# Mutating a minibinder against a Clan AA aspartic protease

The binder covers a surface of the target, a Clan AA aspartic protease, where strands carry valines and a proline among acidic residues, and neighbouring loops add aromatic side chains. All effects on binding described here, like the structures, are computed predictions and not laboratory measurements.

Target sequence: MGYARVKGLIGRRKGEGEEVEFLVDTGAFYTIIPPTLAERLHVKAVEVTELTLADKRRVMAGVTVAYIKLLDREGDLPIAIMDSPEPLLGATTLEGLGLKVDPVTGKLEHSRPYGLATL

Starting binder, 94 residues: DSIVLELDGNILNITFTSKDGTETAKLDLKKDRKVKIKVGKDEVTVSILKDEDGQAIFLIKDKNKKPPSFANLQRDKKKPKKVTLELGKPPFIQ

Here is the predicted structure of the unmutated complex.
């Protein structure tokens, strides 16, 4: 039994990021990157808000928007910046891009026929 | 609880509905980055996170509900964008 890991691009804008390996963690809701990665990507928090983690801890985190590409889907999505041993891929990123992770294979799949939803 | 966002040029029209009633507010993106709306004991803050590349992305933070929500309103060349959100419940992934 293990957690799914997926590779994606993340950056300040299209064309300005790097590939990272995310640990899939839908319990966190928002994708989380550590401050050292945020600094390297030139991604800065716009707001600070309280988040509830998968283990029910409540922490204050910076929130901003980052460009994310996973598989063939891409867009600007909210992320959190806070201490974490590795980048975490949250549920809102997957839903925003119309993706899901197959829990058996750990692979990204389309959850709908189209990508970034217009809200 | 719900929120309706409608972006018309640089004015975001906001309608917040809770069990205690409904209130409206406007956020003028040329002047402010965020606004608070209060209905009874319920309070939300709507903040602009990004406004470029034809996208306006907002963070909606409910004082009492977690996690926060976000909305992506595309600046439509033909019609205003209107988005309705249920607060405190992120999208489900299947």
């Amino acid at each position: 039994m293990g957690y799914a890991r997926v590779k994606g691009l993340i950056g300040r804008r299209k064309g300005e990021g790097e590939e990272v390996e995310f640990l899939v963690d839908t319990g966190a809701f928002y994708t989380i990157i550590p401050p050292t990665l945020a600094e390297r990507l030139h991604v800065k928090a716009v707001e600070v808000t309280e988040l509830t983690l998968a283990d029910k801890r409540r922490v204050m985190a910076g929130v901003t928007v980052a460009y994310i590409k996973l598989l063939d889907r891409e867009g600007d999505l909210p992320i959190a910046i806070m201490d974490s041993p590795e980048p975490l891929l949250g549920a809102t990123t997957l839903e925003g891009l119309g993706l899901k992770v197959d829990p058996v294979t750990g692979k990204l799949e389309h959850s709908r026929p189209y990508g970034l939803a217009t809200l | 609880d719900s929120i309706v966002l409608e972006l018309d040029g640089n004015i975001l029209n906001i309608t917040f509905t809770s069990k205690d009633g409904t209130e409206t507010a406007k956020l003028d993106l040329k002047k402010d980055r965020k606004v608070k709306i209060k209905v009874g004991k319920d309070e939300v803050t709507v903040s602009i996170l990004k406004d470029e590349d034809g996208q306006a992305i907002f963070l909606i933070k409910d004082k009492n509900k977690k996690p926060p929500s976000f909305a992506n309103l595309q600046r439509d060349k033909k019609k205003p964008k209107k988005v309705t959100l249920e607060l405190g419940k992120p999208p489900f992934i299947q």

Each design is made from the parent sequence, meaning the best so far, and replaces it only by ranking better.

1. Binder strand residue Ile57 rests on target Val65, and Phe70, on the next strand, meets target Tyr30 and Pro78. What does I57R+F70I do? Result: The design ranks far worse, with no reliable pose. A charge against valine or the missing ring could each be responsible.

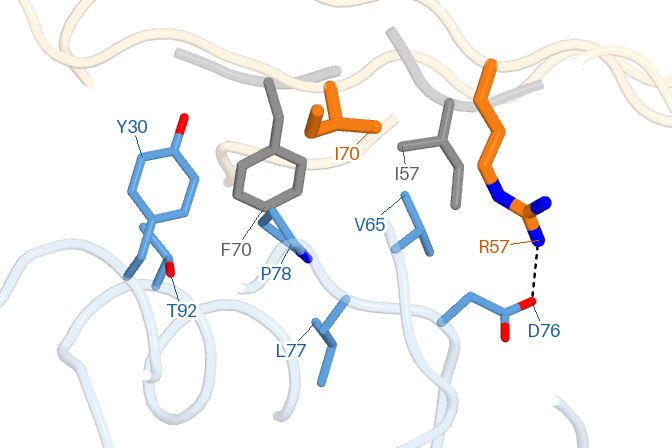
I57R+F70I near target Tyr30, Val65 and Pro78, with old side chains gray, new ones orange and target residues blue. Throughout, dashed lines are the polar contacts of just the one model drawn; the description keeps to bonds found in a majority of the models.

2. What if F70L alone replaces the ring lying against target Tyr30 and Pro78? Result: The ranking is about the same. In a shifted pose, leucine keeps the Pro78 contact but loses Tyr30. New packing elsewhere, on target Phe29, may compensate.

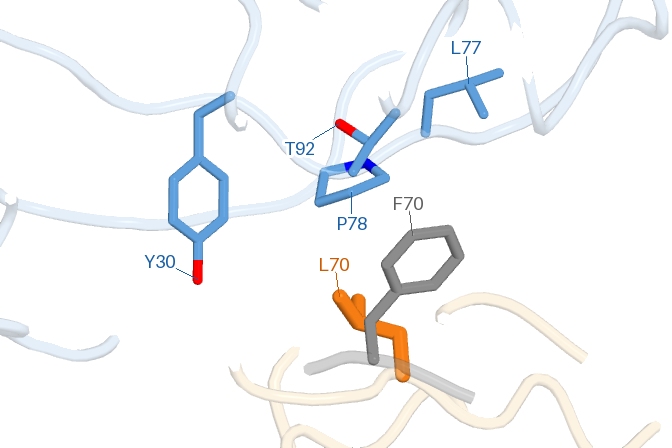
F70L beside target Tyr30 and Pro78.

3. On one binder strand, Leu49 touches target Val46 and Val65, while Lys50 touches Val65 and forms a salt bridge with target Asp76. How does L49M+K50N fare? Result: It ranks worse and cannot be placed with confidence. Asparagine cannot keep the salt bridge, but the more flexible methionine may share the blame.

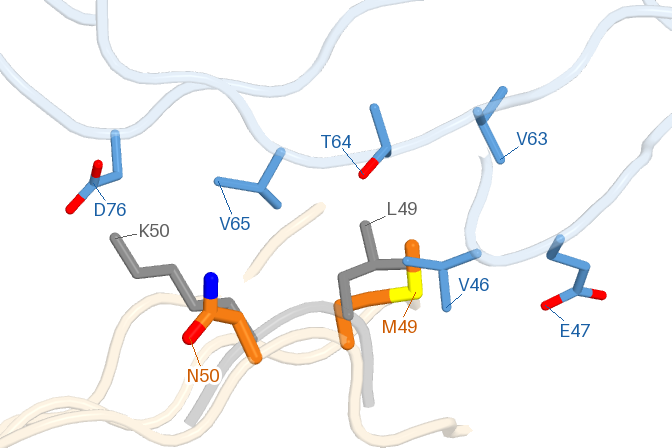
L49M+K50N with target Val46, Val65 and Asp76.

4. K50E reverses the charge of the binder lysine paired with target Asp76. What follows? Result: This design ranks worse, and its pose is uncertain. Repulsion between the two acids is a plausible cause.

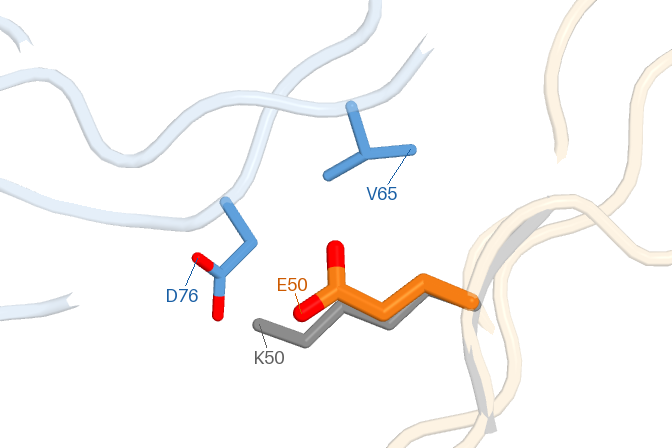
K50E overlaid on the parent's pose, near target Val65 and Asp76.

5. Binder loop residue Arg33 forms a salt bridge with target Glu47, which strand residue Lys34 only grazes. Where does R33H+K34R rank? Result: Roughly level with the parent sequence. His33 hardly reaches Glu47, but Arg34 takes over the salt bridge, probably offsetting the loss.

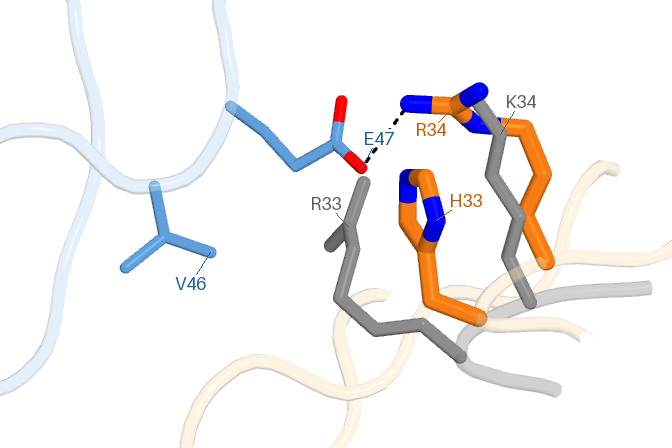
R33H+K34R beside target Val46 and Glu47.

6. Ile93, in a binder loop, has no lasting contact with the target. Does I93S matter? Result: The ranking hardly moves. Serine finds no steady partner either, suggesting that this side chain contributes little.

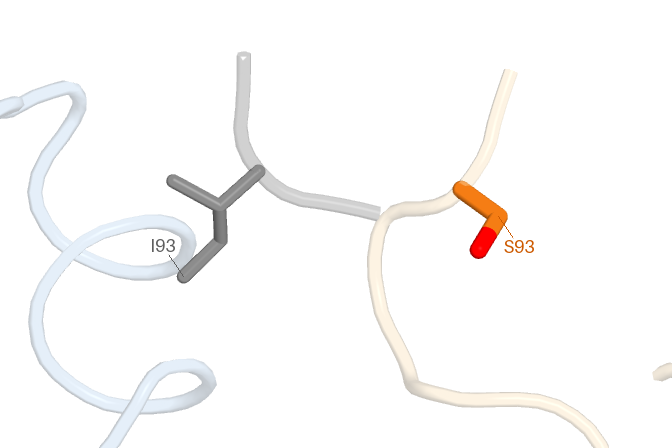
I93S, with the old binder overlaid on the new pose and no target residue near enough to draw.

7. L49V+K66H shortens the binder leucine on target Val46 and Val65, and replaces a loop lysine salt-bridged to target Glu50. What is the effect? Result: The design ranks about the same. The pose shifts, binder Val49 still reaches both valines, and His66 has no stable contact. The Glu50 salt bridge appears dispensable.

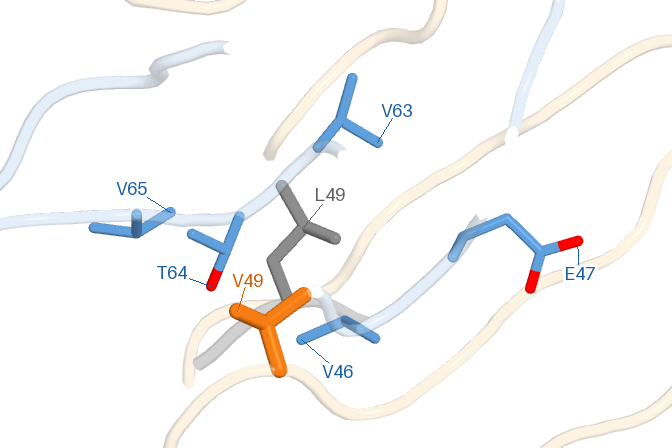
L49V facing target Val46 and Val65.

8. How does K66P, which replaces the same partner of target Glu50 with a rigid residue, compare? Result: It roughly ties with the parent sequence. Proline merely brushes target Thr52, further evidence that the lysine's charge adds little.

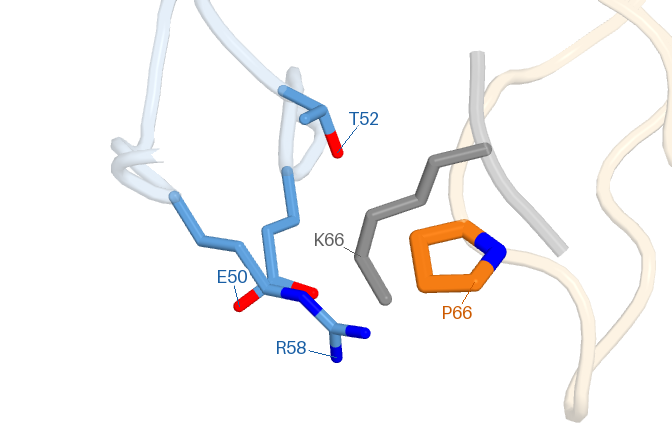
K66P near target Glu50, Thr52 and Arg58.

9. R33K+Q94R changes the binder arginine paired with target Glu47 and the terminal glutamine, which has no steady contact. What happens? Result: The design ranks worse. The pose moves, binder Lys33 makes no salt bridge, and Arg94 only skims target Glu95. Lysine's shorter reach may matter, though neither mutation is tested alone.

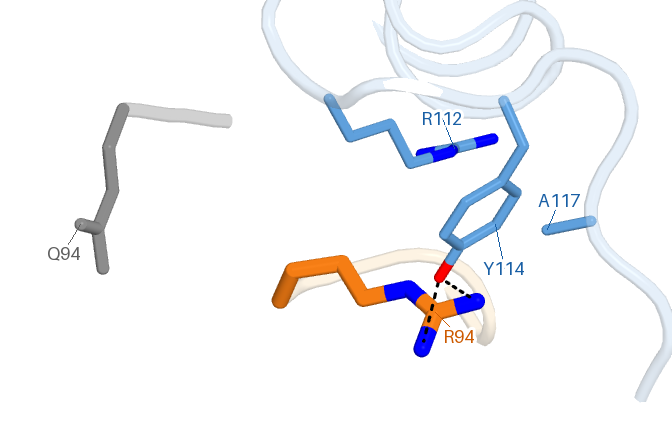
Q94R near target Arg112, Tyr114 and Ala117, with the old binder overlaid on the new pose.

10. Binder strand residue Lys61 lightly touches target Val48 and Thr49. What does the charge reversal K61E do? Result: It ranks better and becomes the parent sequence. Glu61 lies against Thr49 and hydrogen-bonds to it. A carboxylate is a good acceptor, and this bond probably outweighs the like charge of nearby target Glu47.

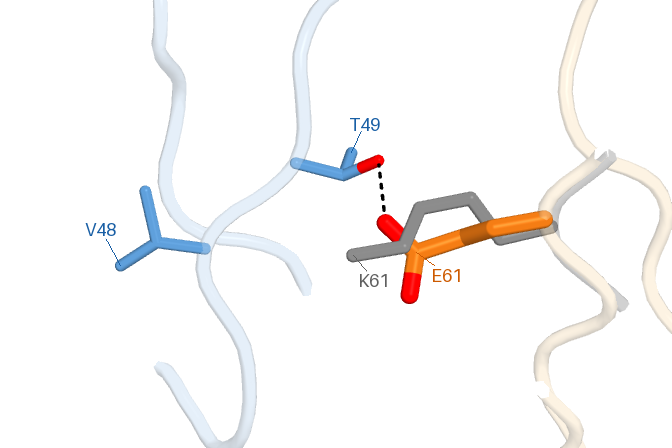
K61E beside target Val48 and Thr49.

11. Binder loop residue Pro67 leans on target Phe29. How does P67N fare? Result: The design ranks better and is carried forward. Asn67 keeps the Phe29 contact and hydrogen-bonds to the backbone of target Thr52, while binder Lys66 gains backbone hydrogen bonds to target Thr52 and Arg58. Replacing proline with a flexible, polar residue likely lets the loop settle against these strands.

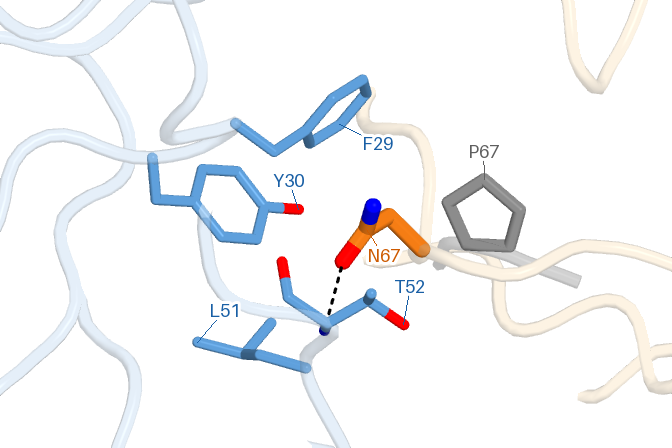
P67N among target Phe29, Tyr30, Leu51 and Thr52.

12. Binder Phe70 meets target Tyr30 and Pro78, and strand residue Leu85 meets target Leu119. What comes of F70I+L85V? Result: It ranks worse. Ile70 retains only Pro78, and Val85 loses steady contact. Both smaller side chains seem to fall short of their partners, but their shares cannot be separated.

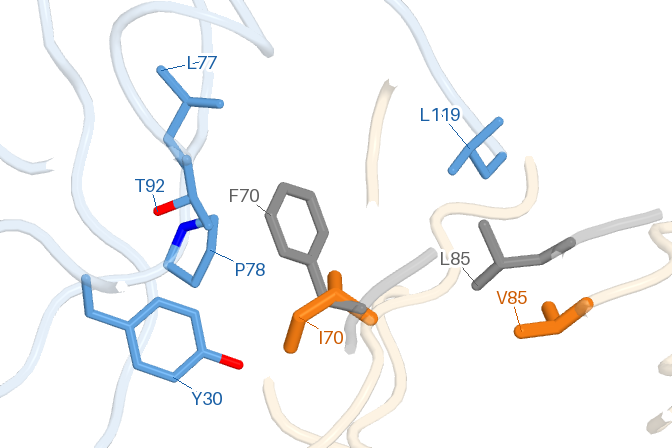
F70I+L85V with target Tyr30, Pro78 and Leu119.

13. Binder Lys34 now forms a salt bridge with target Glu47. K34D+F70Y reverses that charge and adds a hydroxyl to the ring on target Tyr30 and Pro78. Where does it rank? Result: Far worse than the parent sequence, with no dependable pose. Repulsion between aspartate and Glu47 is a likely cause, although the pair does not isolate it.

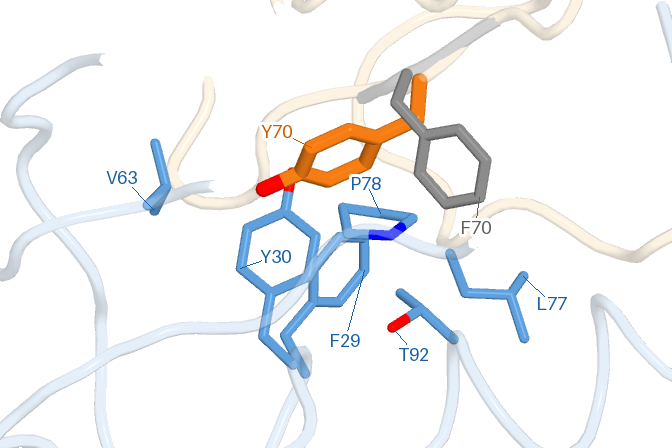
F70Y overlaid on the parent's pose, near target Tyr30, Pro78 and Thr92.

14. Ser69, on a binder strand, scarcely touches target Tyr30. What does S69V bring? Result: The design ranks worse. Valine finds no steady partner, the pose shifts, and the backbone bond from binder Lys66 to target Thr52 disappears. The branched side chain may disturb the adjoining loop.

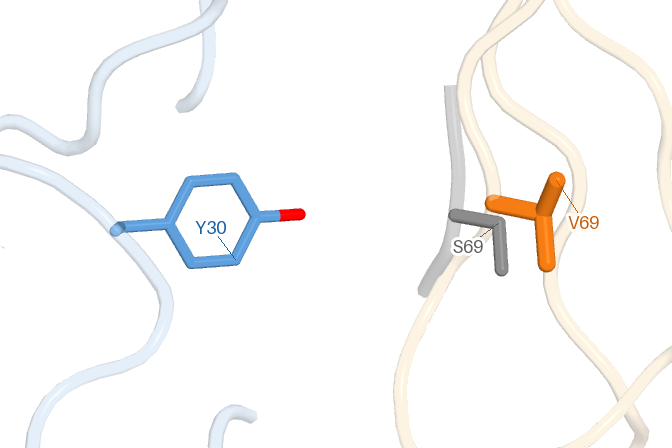
S69V beside target Tyr30.

15. Binder strand residue Leu59 lies against target Glu47, and loop residue Phe92 against target Glu95 and Gly96. How does L59F+F92R compare? Result: It ranks worse. Phe59 reaches target Thr49 and Val63 as well as Glu47, but Arg92 only grazes Glu95. Either lost loop packing or crowding at binder position 59 could be the cost.

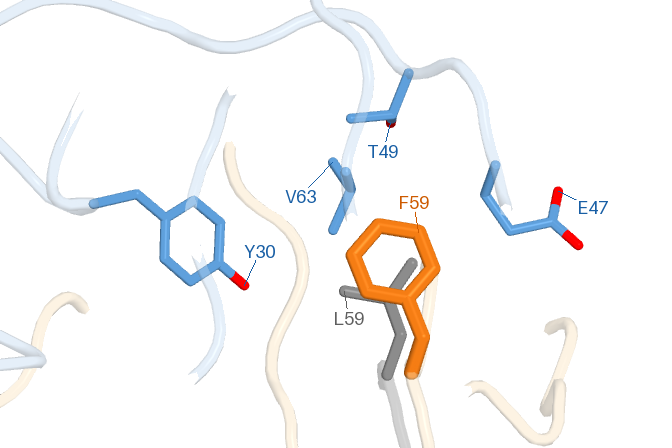
L59F near target Glu47, Thr49 and Val63.

16. K50H+F70Y changes the binder lysine touching target Val65 and Asp76, and the ring on target Tyr30 and Pro78. What is the outcome? Result: This design ranks better and becomes the parent sequence. His50 stays on Val65 without the salt bridge, and Tyr70 adds target Thr92 to its contacts. Tyrosine's longer reach may help, though credit belongs to the pair. This also points to K34D as the likelier problem in design 13.

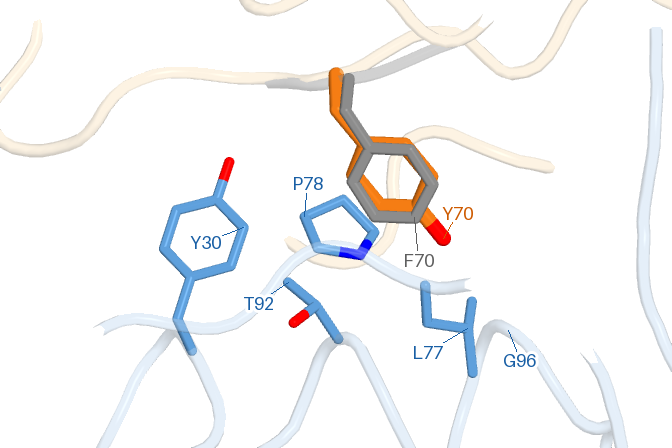
F70Y among target Tyr30, Pro78 and Thr92.

17. Binder strand residue Ala71 just brushes target Leu119. What does the larger side chain of A71L do? Result: The design ranks far worse. Leu71 does pack against Leu119, but binder Lys66 loses its backbone bonds to target Thr52 and Arg58. The added bulk may unseat that loop.

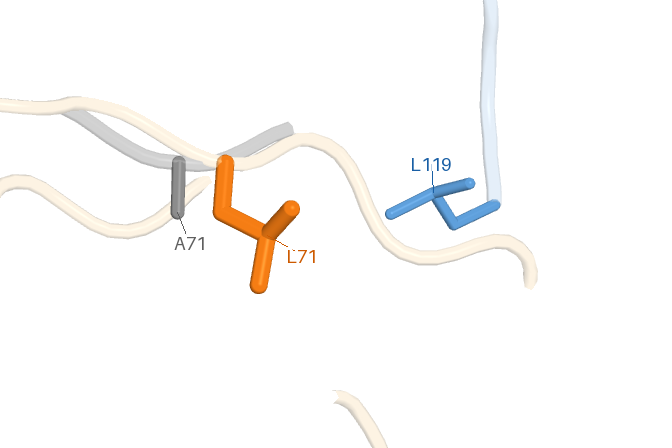
A71L beside target Leu119.

18. Binder Arg33 pairs with target Glu47, and binder Leu59 rests on the same residue. How does R33G+L59Y fare? Result: It ranks far worse. Gly33 has no steady contact, Tyr59 lies on target Tyr30 and Val63 instead, and binder Lys66 loses its hold on target Thr52. Leaving Glu47 with fewer partners probably contributes, through either mutation or both.

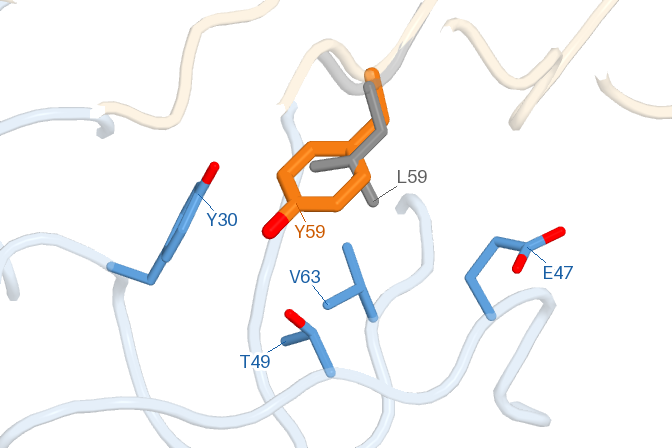
L59Y near target Tyr30, Glu47 and Val63.

The best overall is design 16, which carries K50H+K61E+P67N+F70Y. It ranks far better than the starting binder, and its interface is predicted with confidence.

Final sequence: DSIVLELDGNILNITFTSKDGTETAKLDLKKDRKVKIKVGKDEVTVSILHDEDGQAIFLIEDKNKKNPSYANLQRDKKKPKKVTLELGKPPFIQ

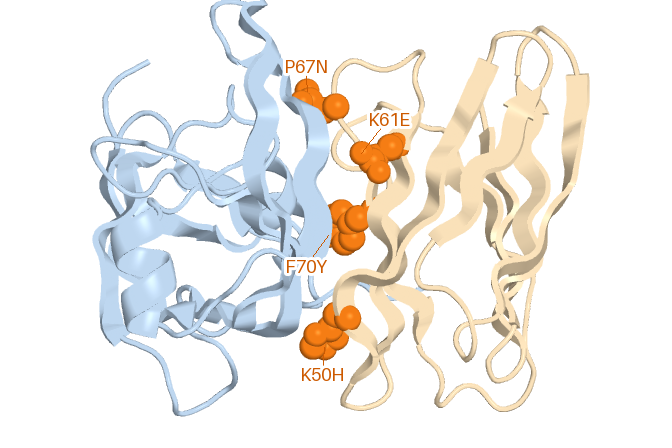
The whole final complex, with the target pale blue, the binder pale orange and the side chains that differ from the start as orange spheres.

The predictions favor a binder that covers the target's nonpolar patches with moderately sized side chains. Binder Leu49 and Ile57 lie on the target's valines, joined by His50, while Leu73, Val83 and Leu85 gather around target Leu119. Binder position 70 suits an aromatic ring spanning target Tyr30 and Pro78, with tyrosine also reaching Thr92, though leucine is tolerated.

Around this packing, they favor positive side chains at binder positions 33 and 34, at least one of them reaching target Glu47, and glutamate at 61 to bond with target Thr49. Asparagine at binder position 67 appears to help its loop bond to target Thr52 and Arg58. The final design does without salt bridges to target Glu50 and Asp76.

The predictions argue against an acid at binder position 50, and probably at 34, and against valine at 69 or leucine at 71. Isoleucine at 70 and aromatic rings at 59 also look unfavorable, although each appears only alongside another mutation.